Biochemist: How does a nanobody grip a surface that mixes charged and greasy side chains, when burying a charge means stripping away its water? Our target is a DUF7344 domain-containing protein from Halobaculum.

Target sequence: MSEDARVSPETYDTWFELLADELRRRLLFELADRSSSGAIVSVPDDIVRPNEDADTLSVHLRHVHLPKLADSNVIDWNRDAGTVSQGLAFDRIRPVIRSVRSIDDIGRPER

Starting nanobody: QVQLQESGGGLVQAGGSLRLSCTTSGFTSSIRVMSWFRQAPGEEREFVGAISVKRGITYYADSVKGRFTISRDNAKNTFYLQMNSLKTEDTAVYYCAAMVRSRVTDEDYDYWGQGTQVTVSS

This is the structural model for those sequences.
Amino acid sequence: MSEDARVSPETYDTWFELLADELRRRLLFELADRSSSGAIVSVPDDIVRPNEDADTLSVHLRHVHLPKLADSNVIDWNRDAGTVSQGLAFDRIRPVIRSVRSIDDIGRPER
Amino acid sequence: QVQLQESGGGLVQAGGSLRLSCTTSGFTSSIRVMSWFRQAPGEEREFVGAISVKRGITYYADSVKGRFTISRDNAKNTFYLQMNSLKTEDTAVYYCAAMVRSRVTDEDYDYWGQGTQVTVSS
Repeated sequence: MSEDARVSPETYDTWFELLADELRRRLLFELADRSSSGAIVSVPDDIVRPNEDADTLSVHLRHVHLPKLADSNVIDWNRDAGTVSQGLAFDRIRPVIRSVRSIDDIGRPER
Repeated sequence: QVQLQESGGGLVQAGGSLRLSCTTSGFTSSIRVMSWFRQAPGEEREFVGAISVKRGITYYADSVKGRFTISRDNAKNTFYLQMNSLKTEDTAVYYCAAMVRSRVTDEDYDYWGQGTQVTVSS
């Protein structure tokens, strides 16, 4: 079984667009941190921060961010359950997620 | 009970502006999020934007970001959608919708208005 080792410029552009938003990065990092590819993230609960409003975060995720990520097959979104898992394309984008995470960690105040 | 009534729709030329109003009545203090949606004939309803009632935080669909603004007038129990730089693809029936109950797994919105038509001509 052969695998396309080369990522097209269009796919690469799409991935950078997906990663250009802090909330989308936050969700992707949470998915990458889970120990299995089938692990489930509950949204907004698993990613909301104490200073954020869960209601507006939920609306923002469900109507803007989750559709974008699902359309690219990066996540599988169970709309009824309010849960997200890794999609079919997740393993292909994972190295980019990992690289962006190391840059993001440098610029973030650590606790 | 919450009731919502949209107004301000009409015919406008591309590049123009229009302001929609969503007047609320009933238990309006219970509204947590107010959102705008739109639906063109034969298409699925599309999210336009939302405002958090408690914190005033707004966010928008990519297709309208930078052109549309949601605001609120508490004295009049009214939410507004200011639409600038209108395009023909903005033609739709526009609805306001209120979230009263916190929902994790169900539909986001408990109350909907009847809609107001916006038509953008070239």

Structural biologist: Every structure and binding effect we discuss comes from computation rather than measurement. Each design is compared with the parent sequence, meaning the best so far.

Biochemist: Good or bad for binding: E107S, in the binder's CDR3?

Structural biologist: E107 has no lasting contact with the target, and the edit is predicted to be neither. Serine finds no partner either, which probably explains it.

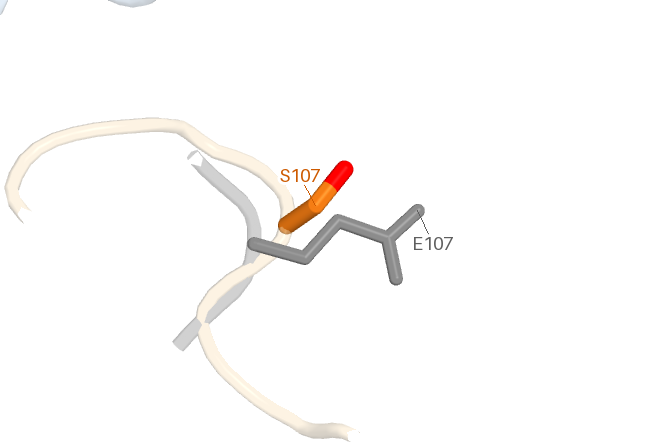
E107S, with the old side chain gray and the new one orange; target residues, blue in other close-ups, are too distant to appear. These views use one predicted model apiece and draw its polar contacts as dashes; only those that persist from model to model count as bonds in the text.

Biochemist: Binder S102 hydrogen-bonds to target D55. Is S102P worse at binding than the parent sequence?

Structural biologist: No, they're predicted to be comparable. Proline only grazes D55, suggesting that the hydrogen bond adds little. The parent sequence stays.

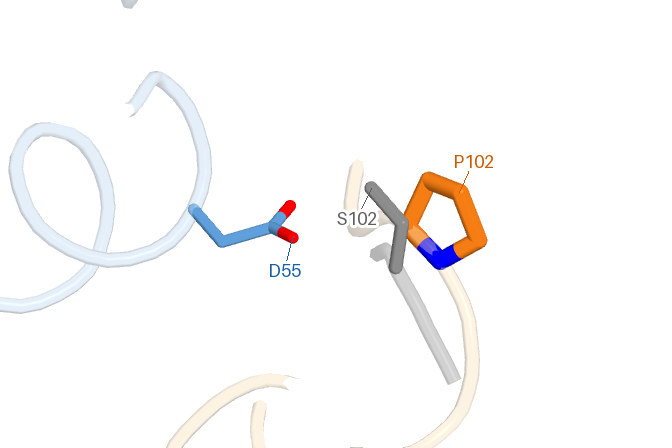
S102P beside target D55.

Biochemist: In CDR2, S52 rests against target T56. Does S52Y improve complementarity?

Structural biologist: No, predicted binding is far worse, and the binder can't be placed reliably. I infer that the ring is too bulky so close to the target helix. Serine stays.

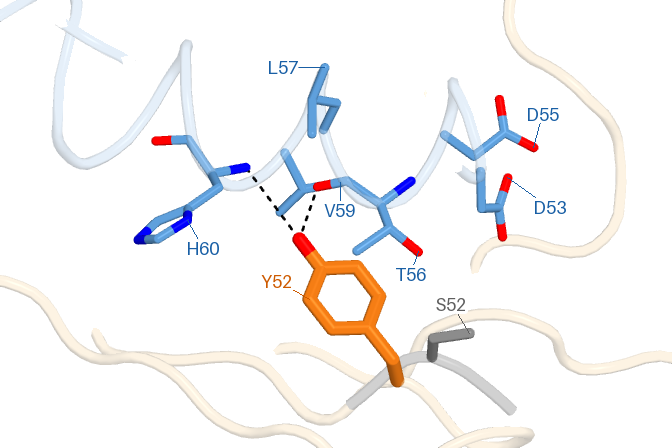
S52Y with target D55, T56, V59 and their neighbours.

Biochemist: Binder D108, in CDR3, forms a salt bridge with target R62. I'm curious whether D108Y holds the target more firmly.

Structural biologist: No, about as firmly in the prediction. Tyrosine makes no steady contact, so the lost bridge may be worth little, perhaps because pairing charges costs them hydration.

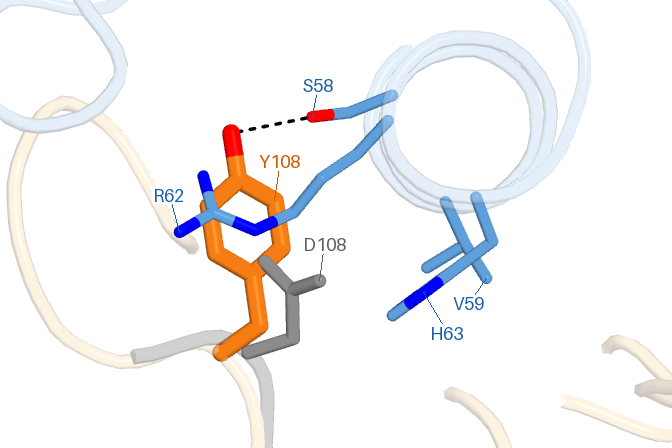
D108Y with target S58, V59, R62 and H63.

Biochemist: D108P removes that same bridge. Stronger or weaker?

Structural biologist: Neither; computed binding is about equal. Proline merely brushes target R62, again suggesting that the charge is dispensable.

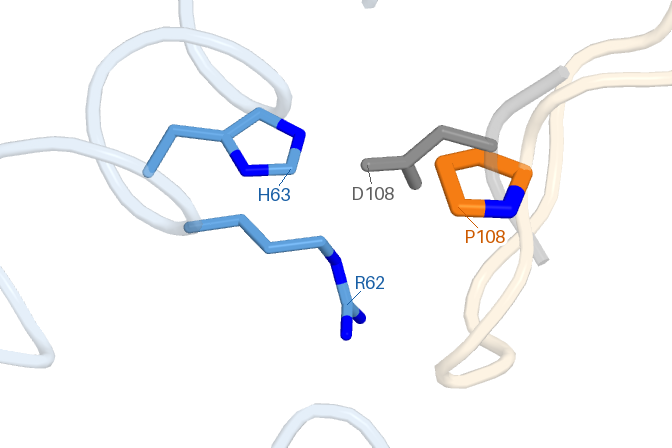
D108P near target R62 and H63.

Biochemist: And trading that bridge for a phenyl ring, D108F: good or bad?

Structural biologist: Good, by prediction, and it enters the parent sequence. F108 lies against target S58, V59 and R62, while binder Y109 gains a hydrogen bond to target H63. The ring probably covers nonpolar surface on the helix. Tyrosine's hydroxyl may keep it from settling there in the same way.

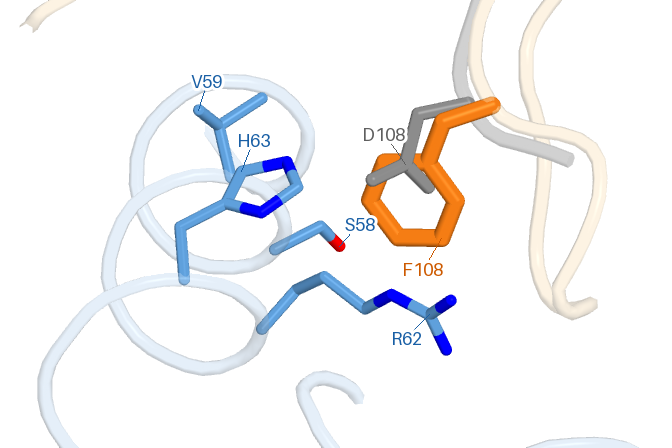
D108F with target S58, V59, R62 and H63.

Biochemist: The binder's Y59, in CDR2, leans on target T56 and H60. Does Y59G bind worse?

Structural biologist: No, they're comparable as modelled. Glycine hardly reaches H60, and binder S52 leaves T56, while binder R55 meets target D53. The ring apparently contributes little, or the new contact compensates.

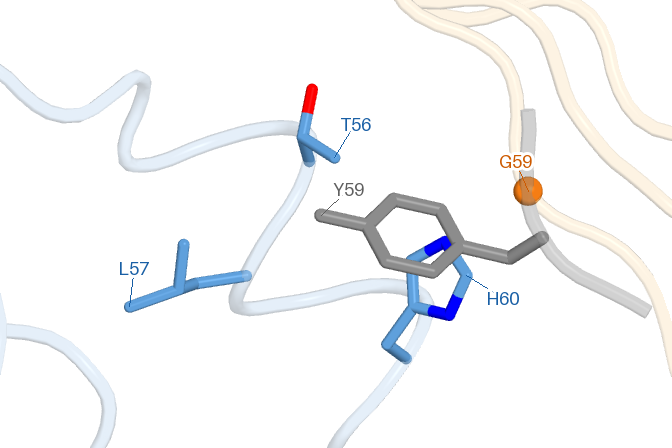
Y59G with target T56, L57 and H60.

Biochemist: T105 in CDR3 skims target R79 and D80. Does T105K improve the fit?

Structural biologist: No, predicted binding is essentially unchanged. Lysine only brushes D80 and forms no salt bridge, so its charge probably goes unused.

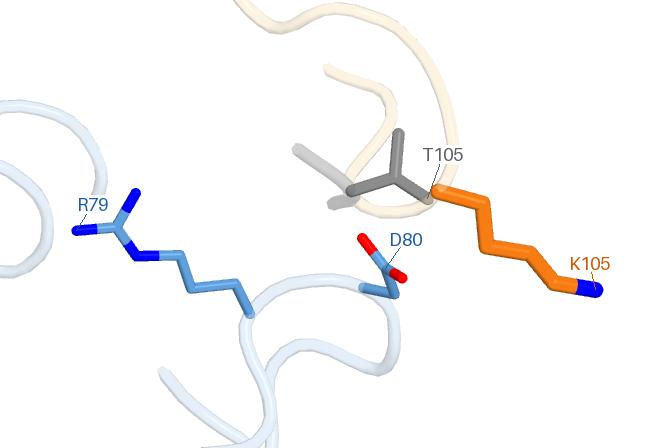
T105K near target R79 and D80.

Biochemist: R55 in CDR2 hydrogen-bonds to the backbone of target N51. Would R55K leave the target more firmly bound?

Structural biologist: No, the expected grip is much the same. Lysine lies against target D53 instead, and binder S52 loses target T56. The changes may roughly cancel.

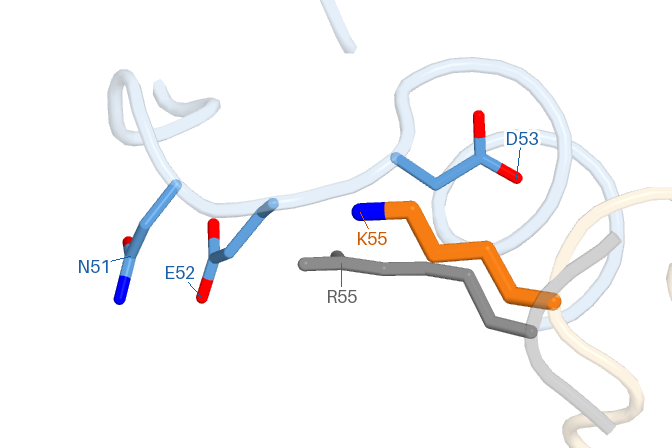
R55K with target N51, E52 and D53.

Biochemist: M99 in CDR3 contacts target D55. Pick the word for M99I: stronger or weaker?

Structural biologist: Weaker, in the prediction. Isoleucine scarcely reaches target V59, and binder F108 loses target S58 and V59. A side chain branched near the backbone may disturb the ring's seating, which flexible methionine allows. M99 stays.

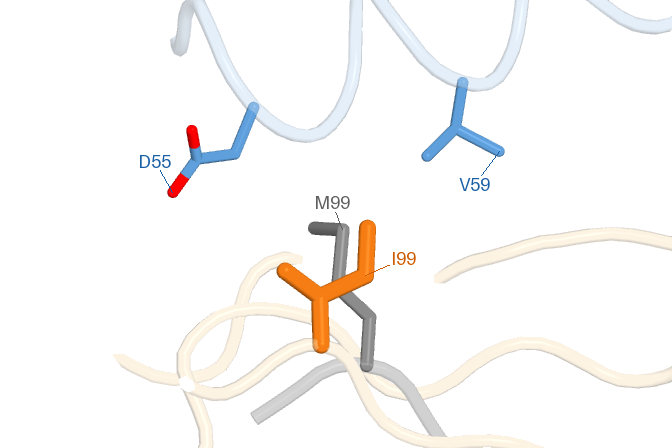
M99I with target D55 and V59.

Biochemist: Back to binder Y59, against target T56 and H60. Is Y59L good or bad for binding?

Structural biologist: Good, as computed, so it joins D108F in the parent sequence. Leucine nestles against target V59, H60 and V64, while binder R55 trades its bond to target N51 for contact with D53. Leucine probably suits those valines, which neither tyrosine nor glycine engages.

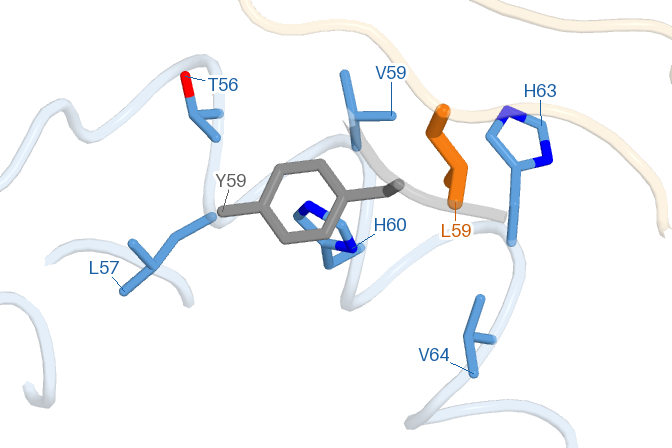
Y59L with target V59, H60, V64 and their neighbours.

Biochemist: R103 in CDR3 has no regular partner on the target. Is R103I worse than the parent sequence?

Structural biologist: No, predicted binding is similar. Isoleucine also stays unengaged, so its greasy surface presumably has nothing to cover.

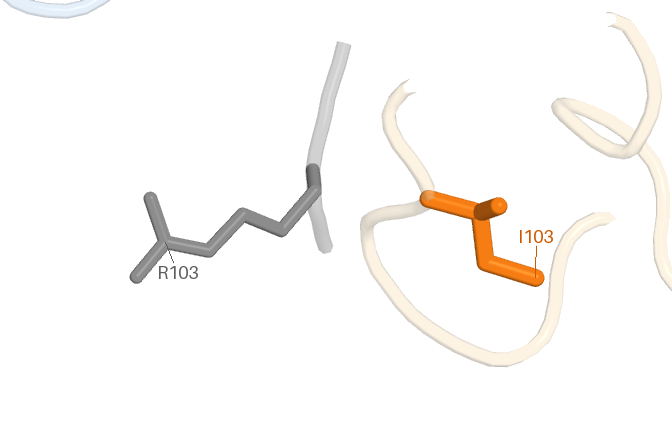
R103I, with the old binder overlaid on the new pose and no target residue near enough to draw.

Biochemist: Binder F108 covers target S58, V59 and R62. Does the reversal, F108D, improve complementarity?

Structural biologist: No, modelled binding worsens. The salt bridge to R62 returns, but binder Y109 loses its hydrogen bond to target H63. The ring and that accompanying bond seem to outweigh the charge pair, and F108 stays.

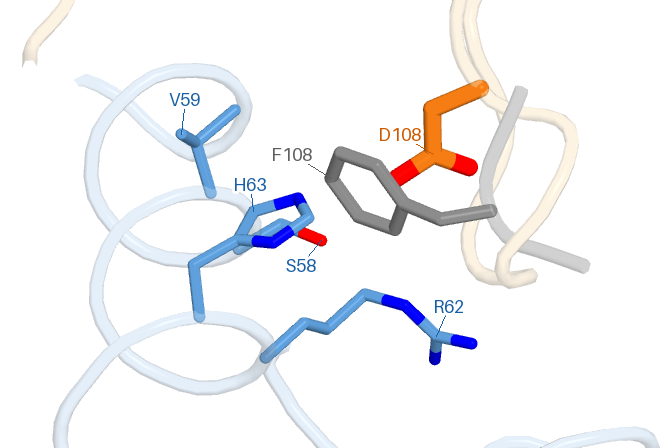
F108D with target S58, V59, R62 and H63.

Biochemist: D106 in CDR3 sits against target R79, their backbones hydrogen-bonded. I wonder whether D106Q binds more firmly.

Structural biologist: No, just about as firmly, by prediction. Glutamine contacts target D80 instead, and binder R103 reaches target P44 and S58, possibly offsetting the loss at R79.

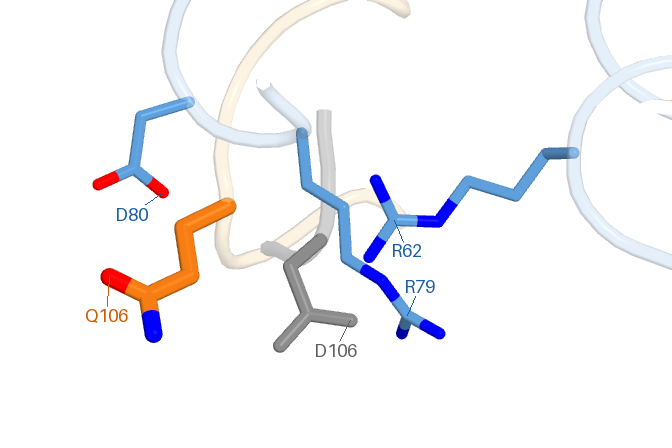
D106Q with target R62, R79 and D80.

Biochemist: Binder S102 now just skims target P44. With S102P in this parent sequence, is binding stronger or weaker?

Structural biologist: It's predicted to be stronger, and the edit is kept. Proline only grazes target D55, and binder V33 loses its contact there, so the contacts don't explain the gain. Proline might stiffen a CDR3 shape available after D108F and Y59L, which would fit its earlier neutrality.

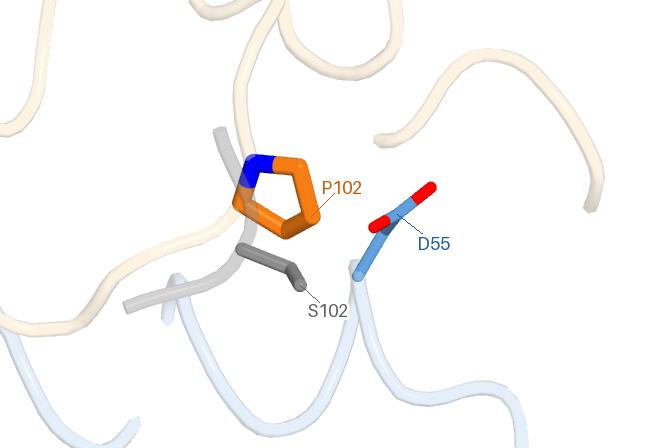
S102P near target D55.

Biochemist: Binder T105 now has a backbone hydrogen bond with target R62 and rests on R79 and D80. Good or bad: T105E?

Structural biologist: Bad, according to the prediction, so threonine stays. Glutamate hardly touches R62, and binder D106 ends up near the like-charged target D80. Binder F47 and M99 gain contacts with target V59 and D55, respectively, but binder S52 loses target D55 and T56, and binder L59 loses target V64. Since lysine is tolerated in an earlier parent sequence, I suspect negative charge more than size.

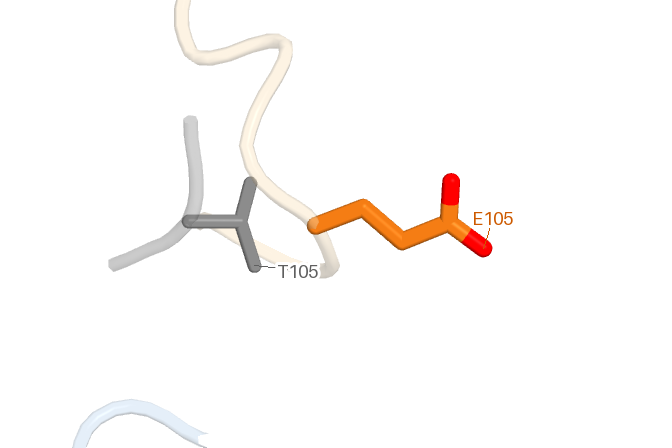
T105E, with the old binder overlaid on the new pose and no target residue close enough to show.

Biochemist: Which design is best overall?

Structural biologist: Y59L/S102P/D108F. It is predicted to bind far better than the starting nanobody, with moderate confidence in the modelled interface.

Its sequence: QVQLQESGGGLVQAGGSLRLSCTTSGFTSSIRVMSWFRQAPGEEREFVGAISVKRGITLYADSVKGRFTISRDNAKNTFYLQMNSLKTEDTAVYYCAAMVRPRVTDEFYDYWGQGTQVTVSS

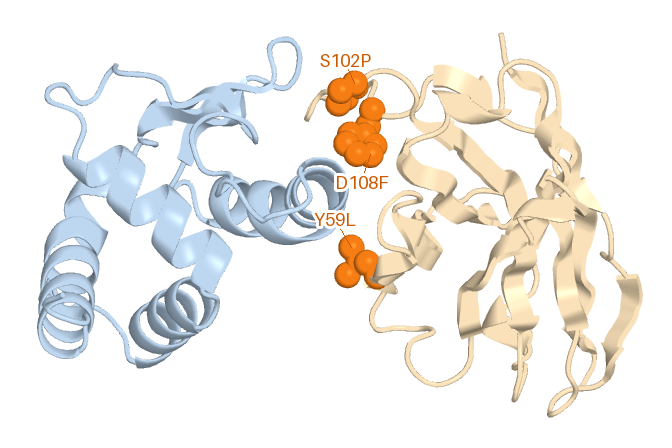
The final complex, with the target pale blue, the binder pale orange and the Y59L/S102P/D108F side chains as orange spheres.

Biochemist: So what does this target want from a binder?

Structural biologist: The predictions favor well-fitted nonpolar side chains around target V59: phenylalanine at binder position 108 and leucine at 59. They also favor a small serine at binder 52, flexible methionine at 99 and, once F108 and L59 are present, proline at 102.

Other modelled contacts surround these, though their individual worth is uncertain. Binder F37, F47 and Y109 gather around target H63, and binder V104 fits against target V43, S58, L61 and R62. Salt bridges join binder R32 to target D55 and binder D106 to target R62 and R79.

On the binder, the predictions argue against a bulky ring at 52, isoleucine at 99, glutamate at 105, and giving up the phenyl ring at 108 for a salt bridge.